Minibinder design against a DUF2383 domain-containing protein from Rhodanobacteraceae

Target sequence: MPQYLPVSACNALIRRSIDLRQLYRHAATACEPGLRMVLNDNVHTLDLLIADLQAQLRDRGGRPCRHGSWRGTVRRHLAGWLVRTAARRDSAWIHVLAHDESGLLNRFEQAIAAAPAEAVLVLRRQLPRLRGIHLDMHSLGGTARY

Starting binder sequence: SDLDRFLKEVRKYLREAFTLVIKALNPNDDDDDDDDDIEEDIEELADFVIDMIAYQIKERLAEEERSQ

Predicted starting complex, target first:
């Protein structure tokens, strides 16, 4: 029998990924059109990531979560409130997204390190996606000095 | 530095405020097996807010330096 990550651990990662996608969606409604396009592209990347995790969990008989957490909702509202006081709102959104991405990436890496390699293959496949969206925000943060 | 000391004090008050609000929202919650998760969530929320405050202060200081 192949080993799998516990359903609860996999769902925790799915839920946190949904939280990040919702933060991206919220930020996209508030940002200039050029940045909005990048954010919407990264929403699509997160859609693929979330769908892959949900499909793997469903295929092994688990019930994947479909909604984010109350904690993600709180973070999203706090971010919206704090960004309103920022000198440069788009730059503040880039910083918020980069911060939240770092937390999610760290949680993925911790889960991968804590389990046998065969149990976390689906998680490891998501790392290029997560690192890609994080590189996007890092690059925008370095060039968004206006 | 003075900024670092200030942010440490603000973080302390934010942690206390988040603790009070979250416990008020769950006044009859007796699932003690979730207390460690709640404490980690409170720490993450405080870090999130402090990171945003620090970023915005640094951005405003950078703009003042540029205008000199």
């Amino acid at each position: 029998m192949p080993q799998y990550l516990p359903v609860s651990a996999c769902n925790a990662l799915i839920r946190r990924s949904i939280d990040l996608r919702q933060l991206y969606r919220h930020a996209a409604t508030a940002c200039e059109p050029g940045l909005r396009m990048v954010l919407n592209d990264n929403v699509h990347t997160l859609d693929l990531l979330i769908a892959d995790l949900q499909a793997q969990l469903r295929d092994r008989g688990g019930r994947p979560c479909r909604h984010g957490s109350w904690r993600g909702t709180v973070r999203r509202h706090l971010a919206g409130w704090l960004v309103r006081t920022a000198a440069r709102r788009d730059s503040a959104w880039i910083h918020v997204l980069a911060h939240d991405e770092s937390g999610l990436l760290n949680r993925f890496e911790q889960a991968i390190a804590a389990a046998p390699a065969e149990a976390v293959l689906v998680l490891r496949r998501q790392l290029p996606r997560l690192r890609g969206i994080h590189l996007d925000m890092h690059s925008l943060g370095g060039t968004a000095r206006y | 530095s003075d900024l670092d000391r200030f942010l440490k004090e603000v973080r302390k008050y934010l942690r206390e405020a988040f603790t009070l609000v979250i416990k008020a929202l769950n006044p009859n919650d007796d699932d003690d097996d979730d207390d460690d998760d709640i404490e980690e969530d409170i720490e993450e929320l405080a870090d999130f807010v402090i990171d945003m405050i620090a970023y915005q202060i640094k951005e405003r200081l950078a703009e003042e330096e540029r205008s000199q």

Every structure and every effect described here is a computer prediction, with no laboratory measurement behind it.

Variant 1. Leu45Tyr + Arg60Trp edits the second helix of the starting binder, which is the first parent sequence. Leu45 rests against the target's Val74 and Arg75, while Arg60 hydrogen-bonds to the backbone of target Thr85 and lies against Ala87. Computed binding goes down sharply, and the parent sequence stays. The binder no longer has a reliable placement on the target, so there are no new contacts to read. Either aromatic ring could be too bulky for its site, and tryptophan may also be unable to reproduce the arginine's hydrogen bond.

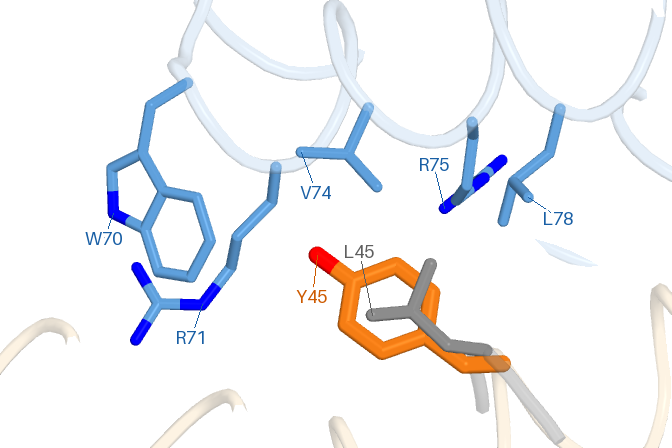
Leu45Tyr beside target Trp70, Arg71, Val74, Arg75 and Leu78, with the old side chain in gray, the new one in orange and the target's residues in blue. Each close-up shows one of several predicted models, with close polar atoms joined by dashes; the discussion ignores those that don't recur across predictions.

Variant 2. Lys8Pro + Ile22Tyr changes the binder's first helix, where Lys8 has no lasting contact with the target and Ile22 only grazes target Trp70. Computed binding goes up, and this becomes the parent sequence. Tyr22 lies against Trp70, and the binder's Asp41 and Leu45 now reach that ring too. Binder Phe48 gains target Leu78 and loses His99. The larger aromatic side chain plausibly helps enclose the tryptophan, although Pro8, which stays clear of the target, could contribute by reshaping the helix.

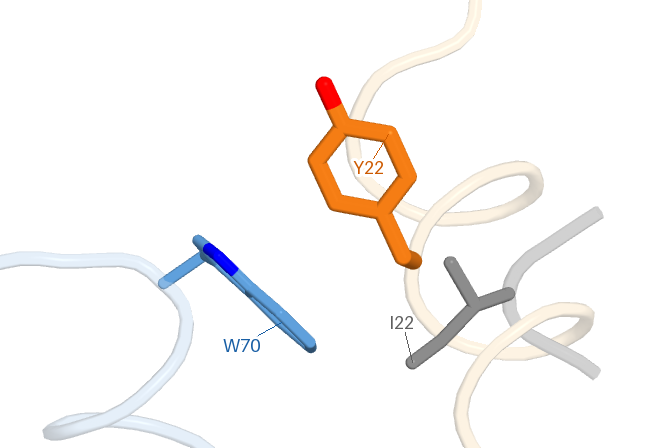
Ile22Tyr next to target Trp70.

Variant 3. Ile50Val removes one carbon from a second-helix residue that has no regular contact with the target. The result is a drop in computed binding, and the edit is discarded. Val50 makes no contact either, while binder Arg60 comes away from target Ala87. The contacts do not explain the drop well; a change in the binder's internal packing is one possibility.

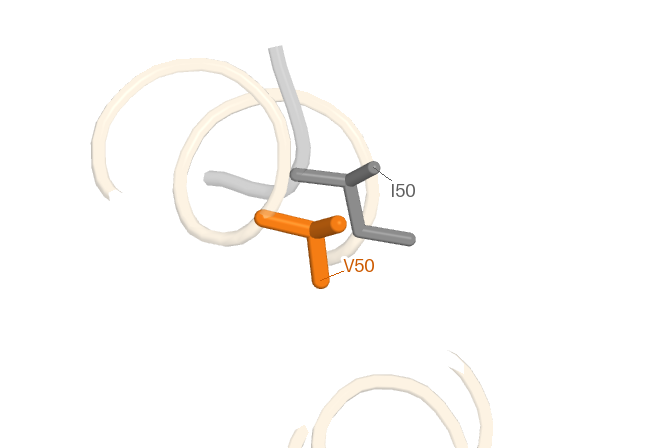
Ile50Val, with no target residue near enough to be drawn.

Variant 4. Asp34Tyr + Tyr55Met pairs a loop edit with one in the second helix. Asp34 has no stable partner on the target, and Tyr55 hydrogen-bonds to the backbone of target Ser91 while resting on Ala92 and His95. Computed binding goes down, so neither edit is kept. Tyr34 finds target Arg15, and Met55 still covers Ala92 and His95, but the bond to Ser91 is gone and binder Asp51 stops packing against target His99. Methionine lacks tyrosine's hydroxyl, which is a likely cost, though the loop edit may share the blame.

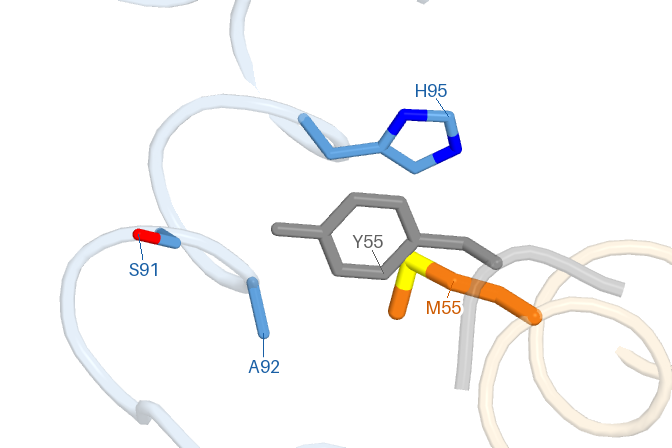
Tyr55Met with target Ser91, Ala92 and His95.

Variant 5. Leu45Tyr + Val49Ile enlarges two second-helix residues a turn apart. In the parent sequence Leu45 sits among the target's Trp70, Arg71, Val74 and Arg75, and Val49 just brushes target Leu78. Computed binding goes down steeply, and the pair is rejected. No dependable bound arrangement emerges. Both variants containing Tyr45 have now ended this way, which suggests that the space suits a leucine and cannot take a tyrosine, although neither tests that edit alone.

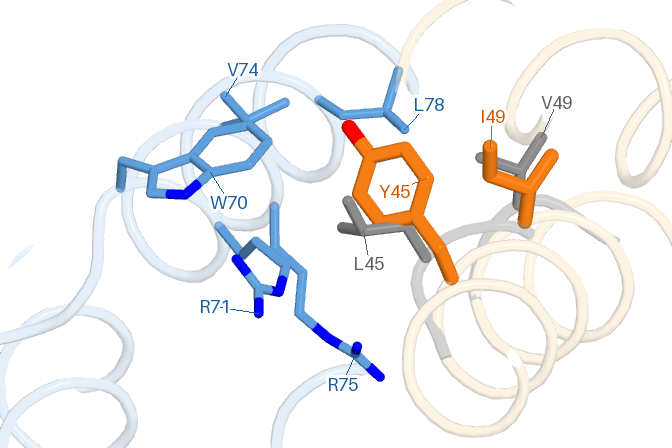
Leu45Tyr + Val49Ile among target Trp70, Arg71, Val74, Arg75 and Leu78.

Variant 6. Tyr22Met + Asp41Gln alters two binder residues that touch target Trp70. Asp41, in the second helix, also lies along target Arg71 and forms salt bridges with it and with Arg16. This pair sends computed binding down and is not carried forward. Met22 still meets Trp70, but Gln41 keeps only its packing against Arg71. The binder's Phe18 and Phe48 both lose target Leu78, and its Arg60 loses Ala87. Removing a negative charge from between two arginines is a plausible cause, with the loss of the ring at 22 as another.

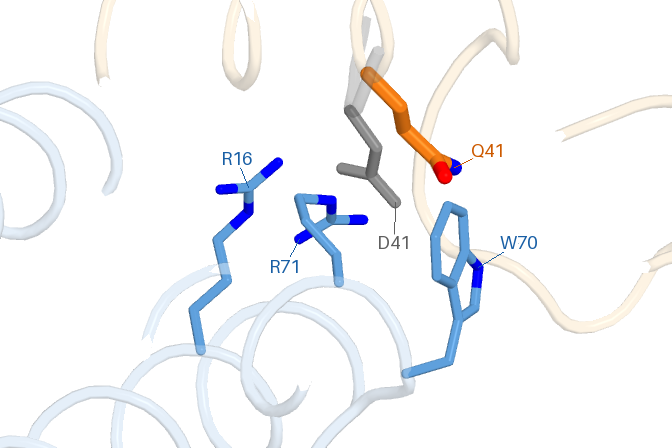
Asp41Gln with target Arg16, Trp70 and Arg71.

Variant 7. Val49Thr + Arg60Glu adds a hydroxyl at one position and reverses the charge at another. Val49 is at the fringe of target Leu78, and Arg60 bonds to the backbone of target Thr85 and touches Ala87. Computed binding goes down, leaving the parent sequence in place. Thr49 makes fuller contact with Leu78, but Glu60 holds on to nothing. Binder Phe18 also loses target Leu78, and Asp51 loses His99. Arginine can donate a hydrogen bond to a backbone carbonyl and glutamate normally cannot, which may account for part of the drop.

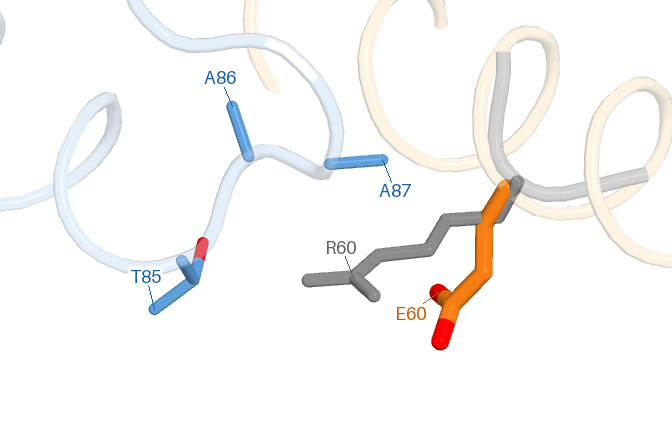
Arg60Glu near target Thr85, Ala86 and Ala87.

Variant 8. Phe18Ile + Tyr22Glu + Glu40Tyr + Glu44Ser spans both binder helices. Phe18 leans on target Leu78 and Tyr22 on Trp70. Glu40 forms a salt bridge with target Arg107, and Glu44 with Arg16, Arg71 and Arg107. There is a large fall in computed binding, and all four edits are dropped. The prediction cannot settle on a position for the binder. Two aromatic contacts and two acids facing arginines are removed at once, so the damage is unsurprising but cannot be assigned to any one edit.

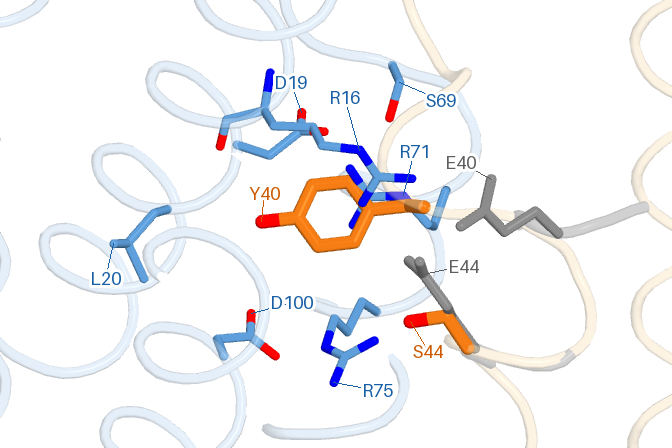
Glu40Tyr + Glu44Ser overlaid on the parent sequence's pose, with nearby target residues including Arg16, Arg71 and Arg75.

Variant 9. Asp41Gln alone replaces the binder aspartate that pairs with target Arg16 and Arg71 and nestles against Trp70 and Arg71. Computed binding goes down heavily, and Asp41 is retained. The complex has no well-defined arrangement. This single edit shows that the position matters, probably because a short, negative side chain suits the arginine-rich patch better than a longer, neutral one. Why the same edit does less harm alongside Tyr22Met in variant 6 is unclear.

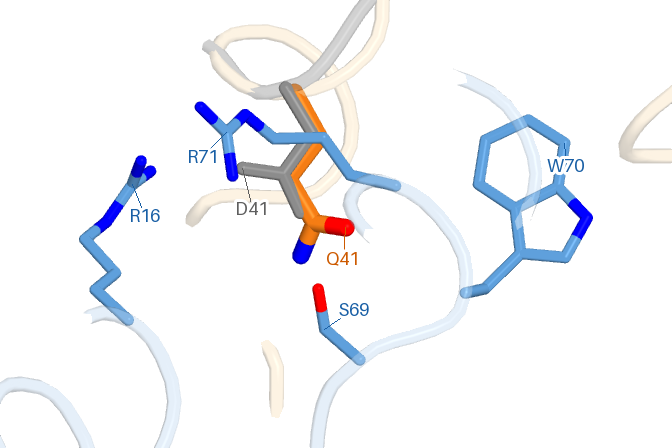
Asp41Gln with target Arg16, Ser69, Trp70 and Arg71.

Variant 10. Leu25Met + Asp33Leu edits the binder's first helix and the loop after it. Leu25 makes only glancing contact with target Trp70 and Val74, and Asp33 has no consistent contact. With this pair computed binding goes up, and it becomes the parent sequence. Met25 settles against target Trp70, Thr73 and Val74, while Leu33 remains off the interface. Methionine's longer, flexible chain probably reaches a surface that branched leucine falls short of, though an effect from the loop cannot be excluded.

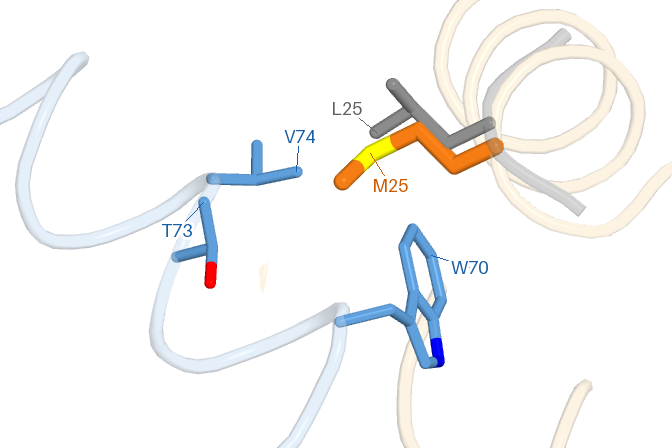
Leu25Met against target Trp70, Thr73 and Val74.

Variant 11. Gln56Ile replaces a polar second-helix residue that hydrogen-bonds to the backbone of target Leu82 and touches Ala86. Computed binding goes up, and the edit joins the parent sequence. Ile56 gives up the hydrogen bond and packs against both Leu82 and Ala86. With no other edit involved, the gain belongs to this position. The likely reason is that covering these nonpolar side chains is worth more than the single polar link.

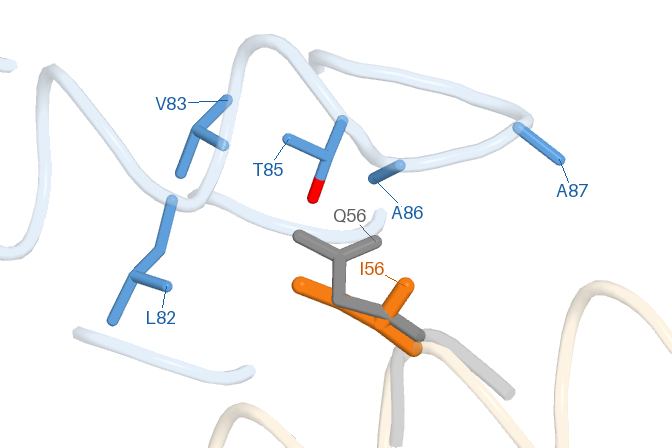
Gln56Ile with target Leu82, Val83, Thr85, Ala86 and Ala87.

Variant 12. Ile56Pro changes the same position, where isoleucine now covers target Leu82 and Ala86. Down goes computed binding, and Ile56 stays. Pro56 only skims target Thr85. Binder Tyr55 picks up Ala86, but Arg60 loses both Thr85 and Ala87, and Glu44 no longer packs on target Arg71. Proline is nonpolar too, but it is short and lacks the backbone NH that a helix needs, so it probably gives less cover and distorts this stretch.

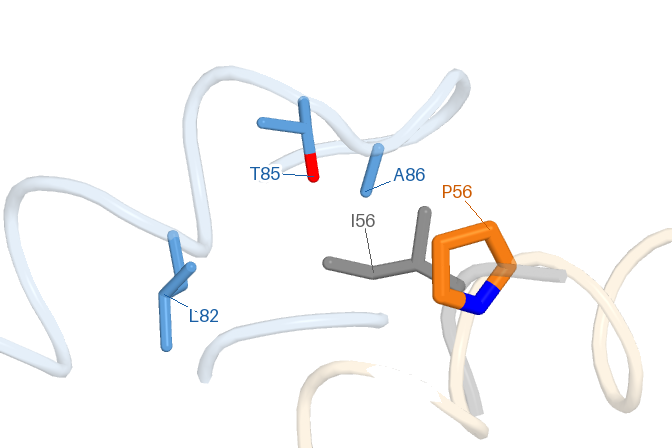
Ile56Pro near target Leu82, Thr85 and Ala86.

Variant 13. Val21Ile adds a carbon to a first-helix residue at the edge of target Trp70 and Val74. Computed binding is essentially unchanged, and the parent sequence keeps its valine. Ile21 touches the same two residues just as lightly, so the added bulk apparently fills no useful space.

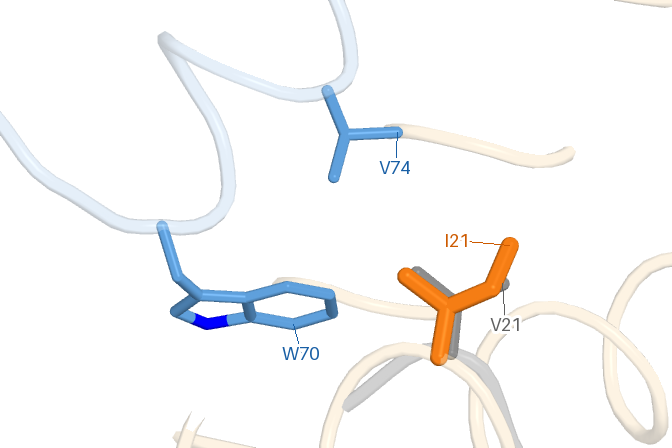
Val21Ile beside target Trp70 and Val74.

Variant 14. Glu44Asp + Leu45Ala shortens two adjacent binder side chains. Glu44 forms salt bridges with target Arg16, Arg71 and Arg107 and lies along Arg71, while Leu45 fits among Trp70, Arg71, Val74 and Arg75. Computed binding goes down, and the pair is set aside. Asp44 pairs with Arg71 and Arg75 and adds a backbone hydrogen bond to Arg75. Ala45 retains only a faint touch on Arg75, and binder Ile42 loses target Trp70. The space vacated by leucine is a likely cause, but this variant cannot separate it from the shorter acid.

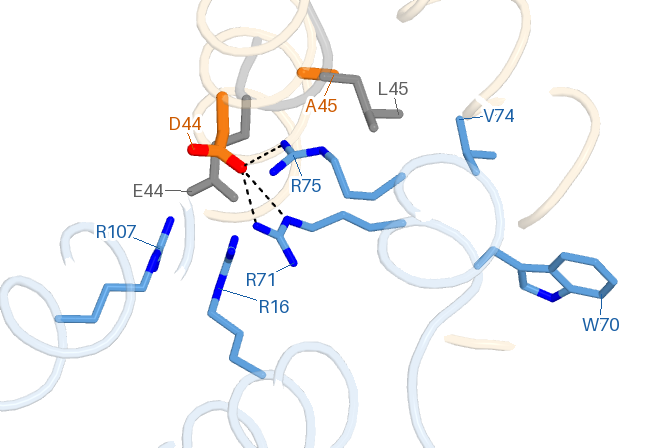
Glu44Asp + Leu45Ala with target Arg16, Trp70, Arg71, Val74, Arg75 and Arg107.

Variant 15. Val10Leu + Lys12Pro + Glu44Asp + Lys58Arg includes just one interface residue, Glu44, with its salt bridges to target Arg16, Arg71 and Arg107. The other three have no persistent target contact. Computed binding goes up, and all four edits enter the parent sequence. Asp44 pairs with Arg16, Arg71 and Arg75 and still lies along Arg71, while binder Asp41 loses its bridge to Arg16. Leu10, Pro12 and Arg58 stay away from the target, and the contacts do not reveal the source of the gain. Aspartate is evidently tolerated at 44, which points to Leu45Ala as the main problem in variant 14.

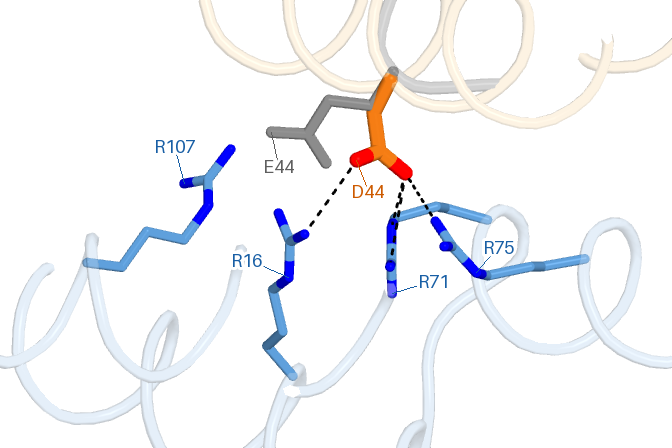
Glu44Asp among target Arg16, Arg71, Arg75 and Arg107.

Variant 16. Glu40Asp + Ile42Phe + Tyr55Leu + Glu63Phe runs along the binder's second helix. Glu40 pairs with target Arg107, Ile42 touches Trp70, Tyr55 bonds to the Ser91 backbone and covers Ala92 and His95, and Glu63 pairs with Arg88. The set takes computed binding far down and is rejected. Asp40 loses its partner, Phe42 still touches Trp70, and Leu55 keeps only His95. Phe63 rests on Ala87 and Arg88 without a salt bridge. Binder Asp51 gains a hydrogen bond to target His99, but Met25 loses Thr73 and Val74, and Asp41 loses its hydrogen bond to Trp70. Polar links disappear at both ends of the interface, and their combined loss probably outweighs the new contacts.

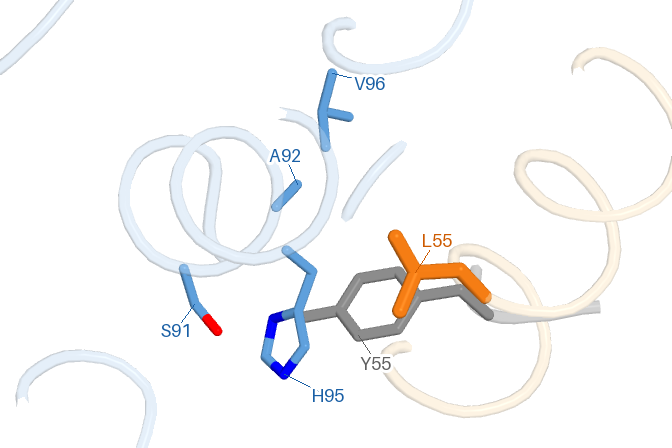
Tyr55Leu with target Ser91, Ala92, His95 and Val96.

Variant 17. Asp37Glu + Asp44Glu lengthens two acids in the second helix. Asp37 has no fixed partner on the target, and Asp44 bridges to target Arg16, Arg71 and Arg75. Computed binding holds about level, so the parent sequence stands. Glu37 remains unengaged, Glu44 trades Arg75 for Arg107, and binder Asp41 gains a salt bridge to Arg71. The arginine cluster seems able to accommodate either acid at 44, which also cautions against crediting Glu44Asp with the gain in variant 15.

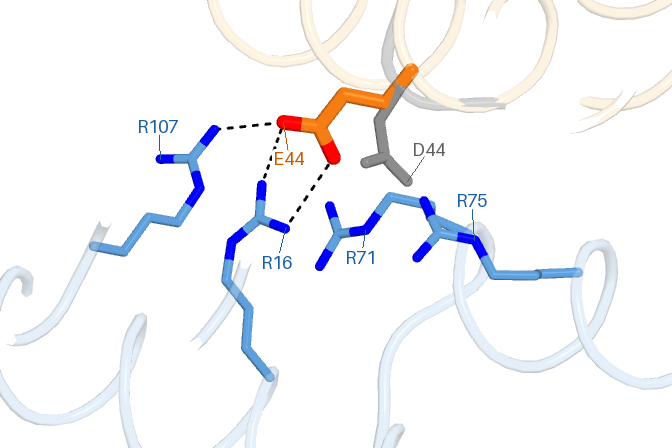
Asp44Glu among target Arg16, Arg71, Arg75 and Arg107.

The best design is variant 15, which carries Lys8Pro + Val10Leu + Lys12Pro + Ile22Tyr + Leu25Met + Asp33Leu + Glu44Asp + Gln56Ile + Lys58Arg. Its computed binding is far above that of the starting binder, and its interface is predicted with confidence.

Final binder sequence: SDLDRFLPELRPYLREAFTLVYKAMNPNDDDDLDDDDIEEDIEDLADFVIDMIAYIIRERLAEEERSQ

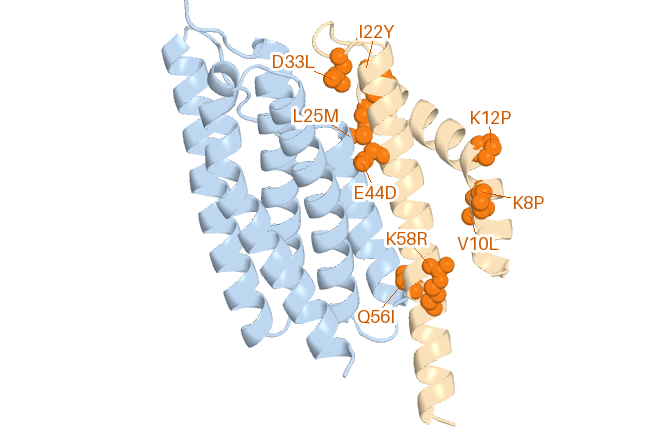
The whole final complex, with the target in pale blue, the binder in pale orange and the side chains that differ from the start as orange spheres.

The predictions favor a binder that covers the target's nonpolar strip from Trp70 through Val74 and Leu78 to Leu82 and Ala86. The binder's first helix supplies Phe18, an aromatic ring at 22 and a long, flexible methionine at 25. The second supplies Ile42, a medium-sized leucine at 45 and a branched, nonpolar isoleucine at 56. Binder Phe48 and Met52 extend this cover to target Val96, and Asp51 meets His95 and His99, but no variant edits these three.

Around that strip, the predictions favor acids facing the target's arginines: aspartate at binder position 41 beside Trp70 and Arg71, either acid at 44, and glutamates at 40 and 63 for Arg107 and Arg88. They also favor keeping binder Tyr55 and Arg60, which hydrogen-bond to the target backbone at Ser91 and Thr85. The evidence is firmest at 41 and 56, where single edits isolate the effect, while the other preferences rest on combined edits. The changes to avoid are glutamine at 41, proline at 56, valine at 50 despite its distance from the target, and probably anything much larger or smaller than leucine at 45.